Substitutions in a minibinder against a Corallococcus double-CXXCG protein

The target, a Corallococcus protein (or one domain of it) from the Myxococcus xanthus double-CXXCG motif paralogous family: MRYFELRESTDATPWTGEFRARRQWGLPGVACPTCHAEWSGVLSHPAVDLSRLPERQAFETPRLEPYAEYARLAEQVRSLLPPGALLQPGCTFGPLRGTAQGRFGPVTVFPSWEIFLREDVLTSFRASPLRGLVPVQAELSFPTKDSQQLHELQLIPTGRLHEACLPVGRPPPCATCGRQGFRVPPKRWLDAGSLPADLDIFRLEDAVTLIIATERFVEALRALGPSDVGILEIEAR

The 80-residue starting binder: MVKLDANGFLVYVFSKDKEFAKKVIEEIEKAIENPDPEERKQKLRKIVEEAAKKDPDIDIYIYDLGDGDGQYLYFALVEN

The two are predicted to dock like this:
């Protein structure tokens, strides 16, 4: 099985679509008493709706909190997620909401860790044997004419980078806040034994900014013509 | 939108004033060269705050990917 990273395109395409959006809810970033980091991750759960939480307003303002407050809020969200789902400081929830303009192509990656399918593409992909499609409609307002419906894919963090490509002597994840103390290496490959056998698109647990797709997904993607997606093969060892 | 991808940072600046957005990106680019995380954070915060005073339409996203799998410093909210 061949695997690929999907990222923002650096190539010119005929597509002009741009959007400016954010999610309504998120966990705060954290000031950690153990590792002393002040940080907030970019993991998102677009399909999770916090509107019924009694304390939902506490999730509406991006901010930094002491770890204890982060943890208290994180426990409230836990019941809305599958057992074992990954949560991080700064996790966001719900669909993207905002404004858009121009004409979007079949698939758009923006920023490099979020992927969107045009409505017609979603319909086609759901009729195919592709696995791991969890679409959430983005709530984008267009100028008065020619709106397009975009669907964000919620991607499961599963699988890992291969140990051999990670920095030697790196600290383990912080036992309190979970912060990893390494950069995603520029030369990297996947741990083949850690990869899901039942998904065609996913994120990595230790590198949630990486979108990983199977050859099956990429073949379907390439058949659509030019898209705003960079495609880079990544080895699995 | 004006983008910076350097030193493990990804930065996006949205403004109707594209020349001002470029100036903000240049200030951010200089600030991310500072190796001291706390000094860098304070400089970035100041840049964002000053930009928001001068351009009410500006929206600035700064992602520090160098210290793990993404780090979120602060956003200037659009106040219109």
């Amino acid at each position: 099985m061949r695997y690929f990273e999907l990222r923002e395109s650096t190539d010119a395409t005929p597509w002009t679509g741009e959007f400016r959006a954010r999610r309504q809810w998120g966990l705060p970033g954290v000031a950690c008493p153990t590792c002393h980091a002040e940080w907030s991750g970019v993991l998102s759960h677009p399909a999770v709706d916090l509107s019924r939480l009694p304390e939902r307003q506490a999730f509406e303002t991006p901010r930094l909190e002491p770890y204890a407050e982060y943890a208290r809020l994180a426990e409230q969200v836990r019941s809305l997620l599958p057992p074992g789902a990954l949560l991080q400081p700064g996790c966001t929830f719900g669909p993207l909401r905002g404004t858009a303009q121009g004409r979007f192509g079949p698939v758009t990656v923006f920023p490099s860790w979020e992927i969107f399918l045009r409505e017609d593409v979603l319909t086609s992909f759901r009729a195919s044997p592709l696995r791991g499609l969890v679409p959430v409609q983005a709530e984008l307002s267009f100028p008065t004419k020619d709106s397009q419906q975009l669907h964000e894919l919620q991607l499961i963090p599963t699988g890992r980078l291969h140990e051999a490509c990670l920095p030697v002597g790196r600290p383990p994840p912080c036992a309190t806040c979970g912060r990893q103390g390494f950069r995603v290496p520029p030369k990297r490959w996947l741990d083949a034994g850690s990869l899901p056998a039942d998904l065609d698109i996913f994120r990595l647990e230790d590198a949630v900014t990486l979108i990983i797709a199977t050859e099956r997904f990429v073949e379907a993607l390439r058949a659509l013509g030019p898209s705003d997606v960079g495609i880079l093969e990544i080895e699995a060892r | 939108m004006v983008k910076l991808d350097a030193n493990g940072f990804l930065v996006y600046v949205f403004s109707k004033d594209k020349e001002f957005a470029k100036k903000v990106i240049e200030e951010i680019e200089k600030a991310i060269e500072n190796p001291d995380p706390e000094e860098r954070k304070q400089k970035l915060r100041k840049i964002v705050e000053e930009a928001a005073k001068k351009d009410p339409d500006i929206d600035i996203y700064i992602y520090d990917l160098g210290d793990g799998d993404g780090q979120y410093l602060y956003f200037a909210l659009v106040e219109n």

The binder's strands face target Glu8, Arg20, Phe110 and Trp113, while a long binder loop runs between target residues 38–42 and 179–183. Every structure and every effect on binding described here comes from computation, with nothing measured. Each trial is compared with the baseline, meaning the best design up to that point.

Trial 1, F14L+D59S, is computed to be unfavorable. Both positions lie in binder strands. Leu14 keeps touching target Arg20 and adds a backbone hydrogen bond, but loses phenylalanine's contact with target Phe110. Ser59 reduces a salt bridge with Arg20 to a hydrogen bond, and binder Asp57 also loses its bridge there. Weaker packing and charge pairing may add up.

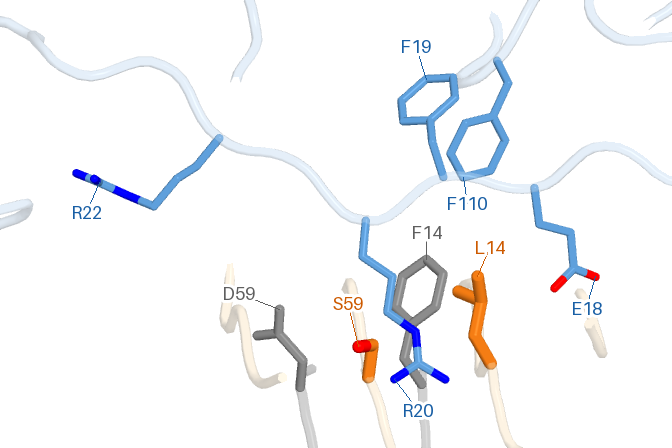
F14L+D59S near target Arg20 and Phe110, with old side chains gray, new ones orange and target residues blue. In every panel, a dashed line is a polar contact in that particular model; the text goes by what most predictions agree on, which may be fewer bonds.

Trial 2 makes Y12R+D67E and is computed to be neutral. In the second strand, binder Tyr12 hydrogen-bonds to target Glu8 and rests against Phe110 and Pro111. Arginine forms a salt bridge with Glu8 but gives up Pro111, plausibly an even trade. In the loop, Glu67 preserves aspartate's bridge to target Arg179.

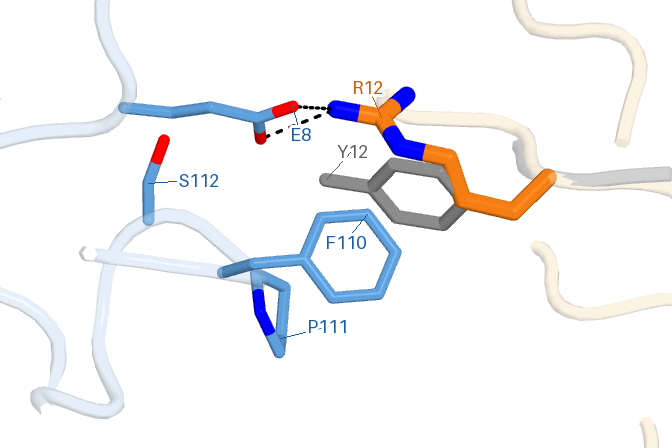
Y12R with target Glu8, Phe110 and Pro111.

For Y12R+Y72L in trial 3, the computed result is essentially unchanged. Arg12 makes the same trade, and binder Phe14 slips off target Phe110. In the loop, Leu72 loses tyrosine's packing against target Ser40 but keeps the main-chain hydrogen bond, which needs no particular side chain.

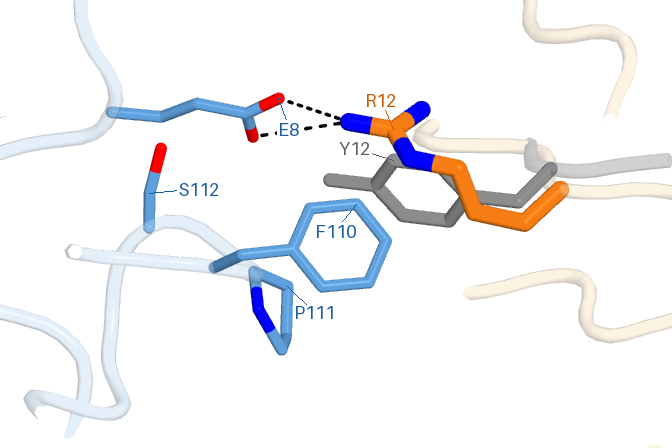
Y12R beside target Glu8 and Phe110.

Trial 4, G68N+Y72K, is computed to be favorable. Binder Gly68 offers a backbone hydrogen bond to target Phe182. Asn68 instead lies against Trp39 and Arg179 and bonds to the Gln180 backbone. Lys72 retains the Ser40 contacts, packs against target Gly41, and adds hydrogen bonds to the backbones of Gly41 and Gly90. Both side chains are donors suited to exposed carbonyls, which may explain the gain, though their shares cannot be separated. Both enter the baseline.

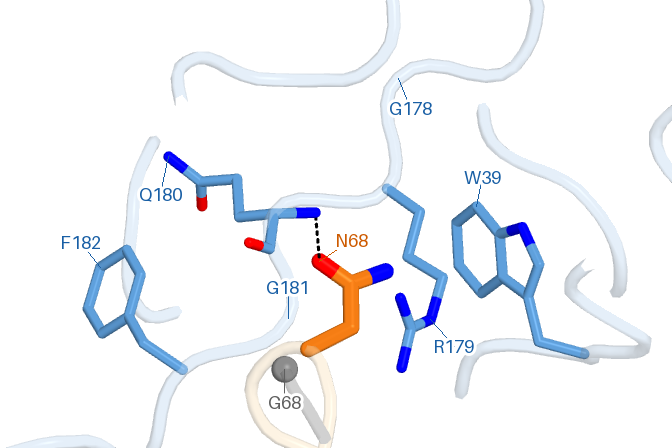
G68N among target Trp39, Arg179, Gln180 and Phe182.

D67Q+D69M, trial 5, comes out neutral in the computation. Binder Gln67 gives up the salt bridge to target Arg179 and only grazes that loop. Met69 replaces aspartate's hydrogen bonds to target Val208 and Thr209 with packing against Asp206 and Val208. Either the new packing compensates, or these exposed polar contacts contribute little.

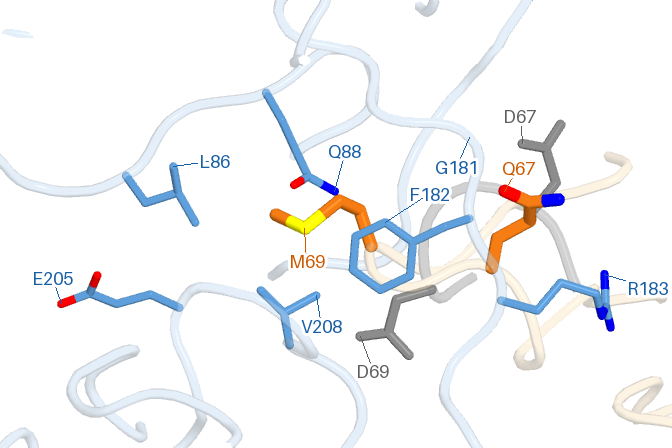
D67Q+D69M near target Phe182, Arg183 and Val208.

In trial 6, Y63S+G66E is computed to be unfavorable. Binder Tyr63, in the third strand, spans target Val42 and Trp113, whereas serine reaches only Trp113. Glu66 gains a salt bridge to target Arg183 and a backbone bond to Val184. Binder Asp69 also gains hydrogen bonds, while Lys41 loses its bridge to target Glu38. The added polar contacts apparently cannot repay the loss of a large ring, a flexible glycine, or both.

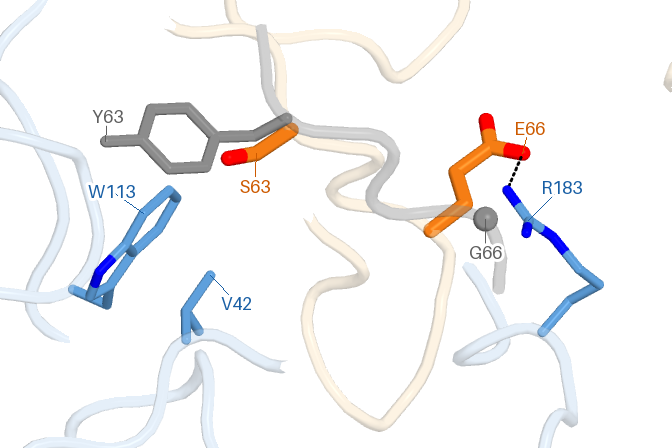
Y63S+G66E with target Val42, Trp113 and Arg183.

The pair in trial 7, I32L+L65I, is computed to be favorable. Binder position 32 sits in the first helix and has no persistent target contact with either residue. At the start of the loop, Leu65 lies against target Trp113, and Ile65 reaches Thr209 as well. A better fit for the branched side chain is the visible explanation, although an indirect effect from Leu32 remains possible. Both are carried forward.

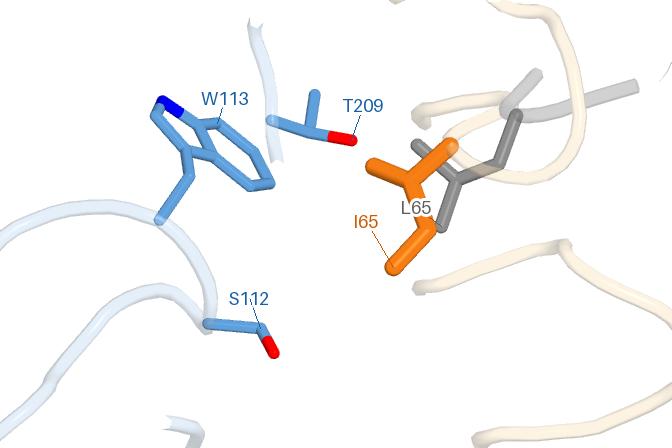
L65I beside target Trp113 and Thr209.

Trial 8 introduces F14Y+Q71N, with no appreciable computed change. Binder Tyr14 stays on target Arg20 and exchanges Phe110 packing for a hydrogen bond to the Phe19 backbone. In the loop, the shorter Asn71 loses glutamine's contact with target Arg179 but keeps Trp39 and the bond to the Ser40 backbone.

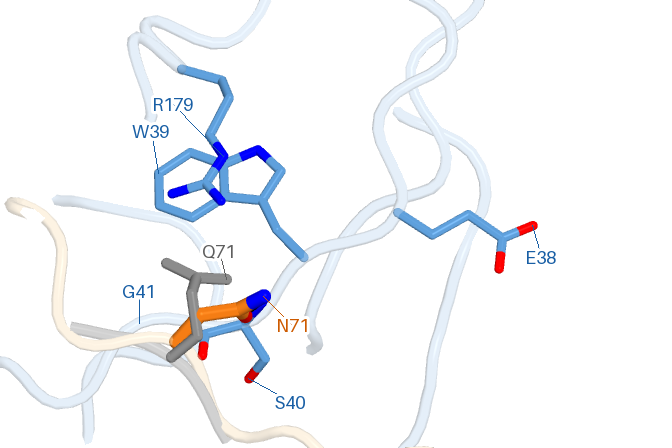
Q71N near target Trp39, Ser40 and Arg179.

D5L+F14Y is computed to be neutral in trial 9. Binder position 5, in the first strand, stays clear of the target, and Tyr14 repeats its exchange. Losing the Phe110 contact therefore seems affordable, at least when a ring remains against Arg20.

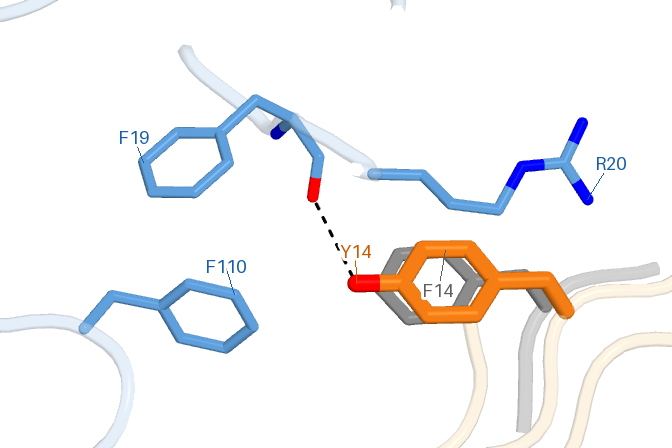
F14Y with target Phe19, Arg20 and Phe110.

Trial 10 combines Y63L+Q71H, and the computed effect is unfavorable. Like serine before it, binder Leu63 touches target Trp113 but misses Val42, suggesting that hydrophobicity cannot replace tyrosine's reach. His71 keeps Trp39 while losing Arg179 and the Ser40 hydrogen bond, so it may share the cost. New contacts from binder Ile65 and Asp67 do not make up the difference.

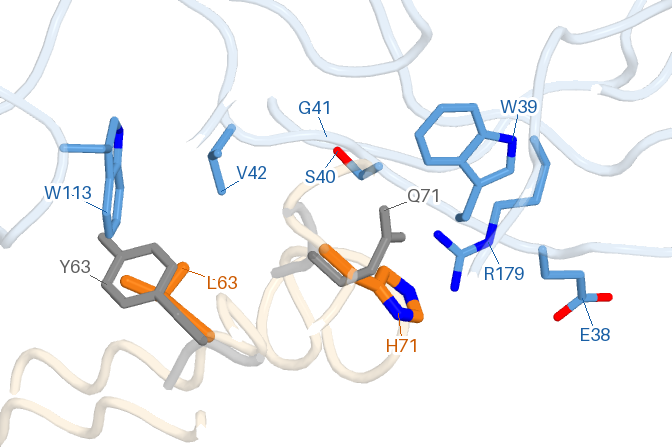
Y63L+Q71H near target Trp39, Ser40, Val42 and Trp113.

With F14Y+L77R, trial 11 is computed to be level with the baseline. Binder Tyr14 behaves as before. Near the binder's C-terminus, Leu77 only brushes target Pro62, while Arg77 lies against target Arg22. The added packing and the repulsion between like charges may cancel.

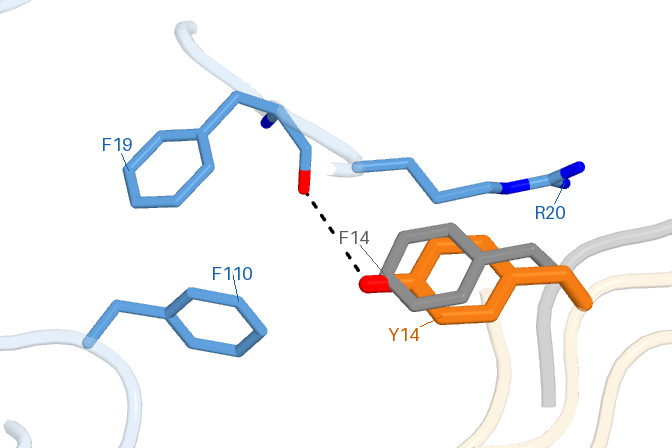
F14Y beside target Phe19 and Arg20.

G66I+Q71R in trial 12 is computed to be unfavorable. Binder Ile66 keeps glycine's backbone bond to target Val184 and adds packing on Arg183 and Val184, but neighboring Ile65 trades its packing on Thr209 for a backbone bond. Arg71 abandons target Trp39 and Ser40 and puts a positive charge near Arg179. Repulsion is a likely contributor, and a bulky residue at 66 may also strain the loop.

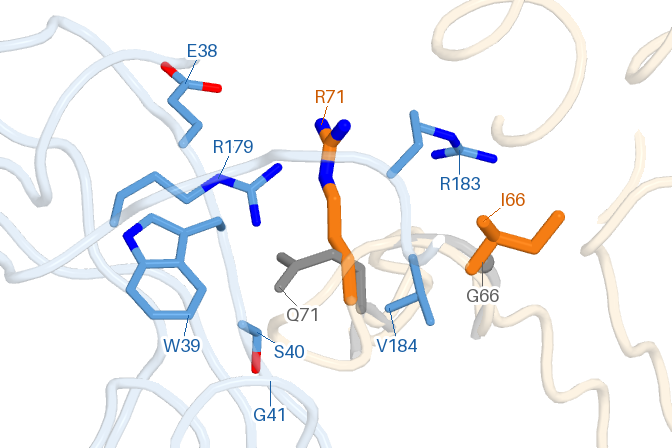
G66I+Q71R with target Trp39, Arg179, Arg183 and Val184.

Trial 13, K3M+N68D, is computed to be strongly unfavorable. In the binder's first strand, Met3 still touches target Glu8 but cannot form lysine's salt bridge. In the current baseline, Asn68 bonds to the backbones of target Gly181, Phe182, Asp206 and Val208. Asp68 keeps most of this but loses Asp206, and binder Gln71 loses its Ser40 bond. Replacing an amide donor with a negative charge among backbone carbonyls could be very costly, though the missing Glu8 bridge may matter too.

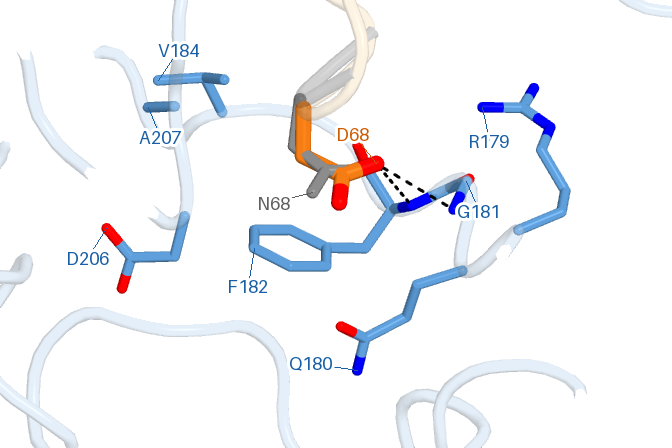
N68D among target Gly181, Phe182 and Asp206.

For trial 14, D67Y+E79L, the computed outcome is unfavorable. Binder Tyr67 exchanges the target Arg179 bridge for packing on Gly181 and Arg183, and Leu79 loses glutamate's faint contacts near the C-terminus. Elsewhere, binder Tyr61 lets go of target Arg22, Ile65 of Thr209, and Asp69 of Gln180, although Asp69 gains a bond to Val42. Since trial 5 tolerates losing the bridge, this wider rearrangement seems the likelier cause.

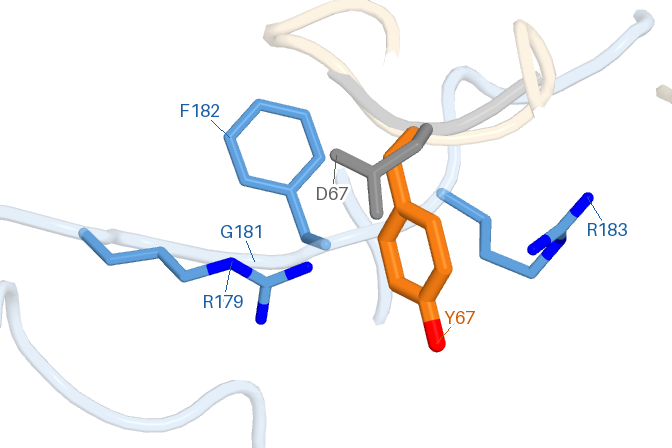
D67Y near target Arg179, Gly181 and Arg183.

K3R+D57F is computed to make little difference in trial 15. Binder Arg3 preserves the salt bridge to target Glu8, as expected of another long cation. Phe57, just before the third strand, loses a backbone hydrogen bond to target Arg20 and hardly reaches it, suggesting that this bond is dispensable.

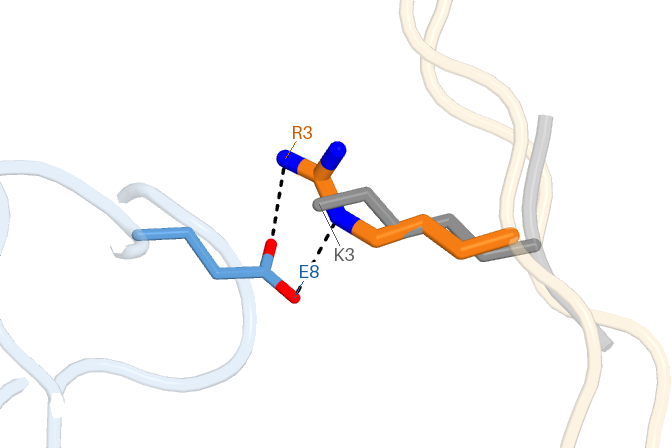
K3R with target Glu8.

Trial 16 brings D67N+Q71M and is computed to be neutral. Binder Asn67 settles against target Gly181, and both it and Asp69 now lack bridges to Arg179. Met71 retains only Trp39. Histidine retains the same contact in trial 10, which points toward Y63L as the problem there, without proving it.

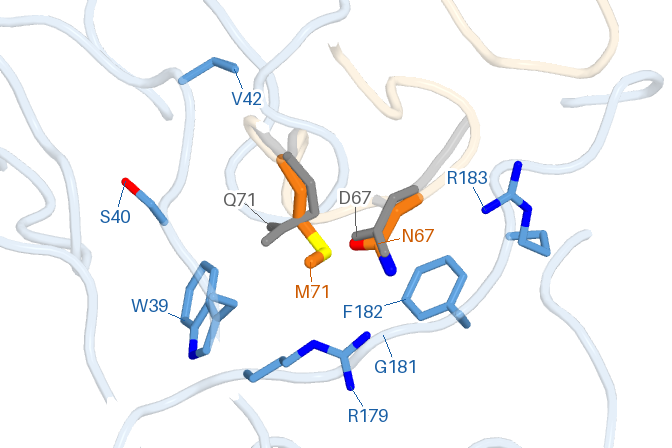
D67N+Q71M near target Trp39, Arg179 and Gly181.

In trial 17, D59N+F75L leaves the computed result about the same. Binder Asn59 gives up salt bridges to target Arg20 and Arg22 but still touches and hydrogen-bonds to Arg20, while binder Tyr61 loses its bond to Arg22. Leu75, in the loop, newly touches target Pro62. That contact may compensate, or the charge at 59 may not be essential.

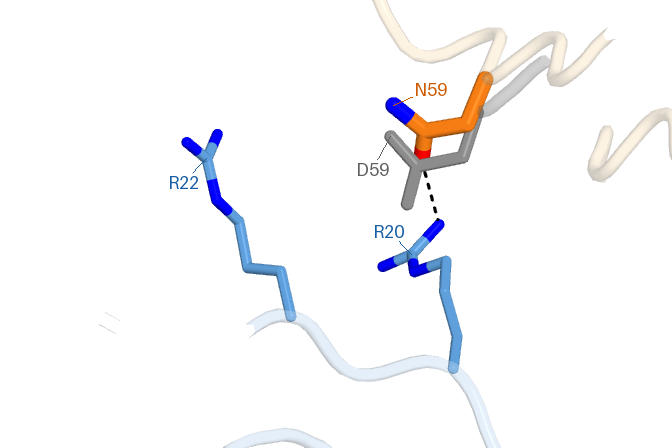
D59N beside target Arg20 and Arg22.

The best design is the baseline from trial 7, carrying I32L+L65I+G68N+Y72K. It is computed to be far more favorable than the start, with a confidently modelled interface.

Its sequence: MVKLDANGFLVYVFSKDKEFAKKVIEEIEKALENPDPEERKQKLRKIVEEAAKKDPDIDIYIYDIGDNDGQKLYFALVEN

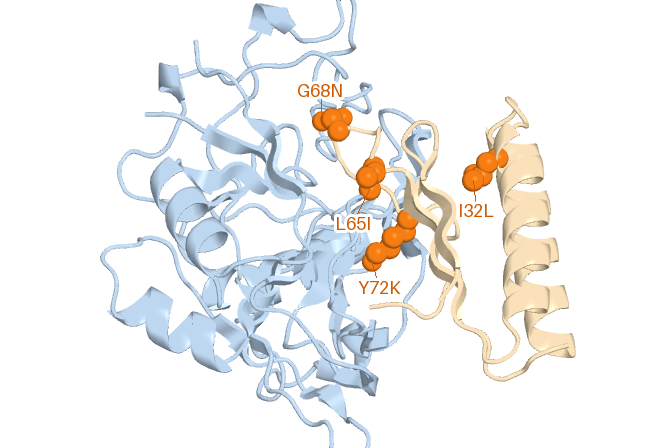
The final complex, with the target pale blue, the binder pale orange and side chains that differ from the start as orange spheres.

The predictions favor a binder loop that supplies hydrogen-bond donors to the target's exposed backbone. Asn68 serves target Gly181, Phe182 and Asp206, and Lys72 serves Gly41 and Gly90. Beside them, the target's hydrophobic surface appears to want a large aromatic at binder position 63, spanning Val42 and Trp113, and a branched aliphatic such as Ile65 against Trp113 and Thr209. Along the strands, the predictions support lysine or arginine at 3 facing target Glu8, a ring at 14 against Arg20, and aspartate or asparagine at 59.

There is more freedom at 67, where acids and amides are tolerated, and at 71, where glutamine, asparagine and methionine all keep contact with target Trp39. The main things to avoid are an acid at 68 and an uncharged residue at 3, followed by a smaller side chain at 63, replacement of Gly66, a bulky ring at 67, and a positive charge at 71 beside target Arg179. Each of these warnings comes from paired substitutions, so the individual blame remains an inference.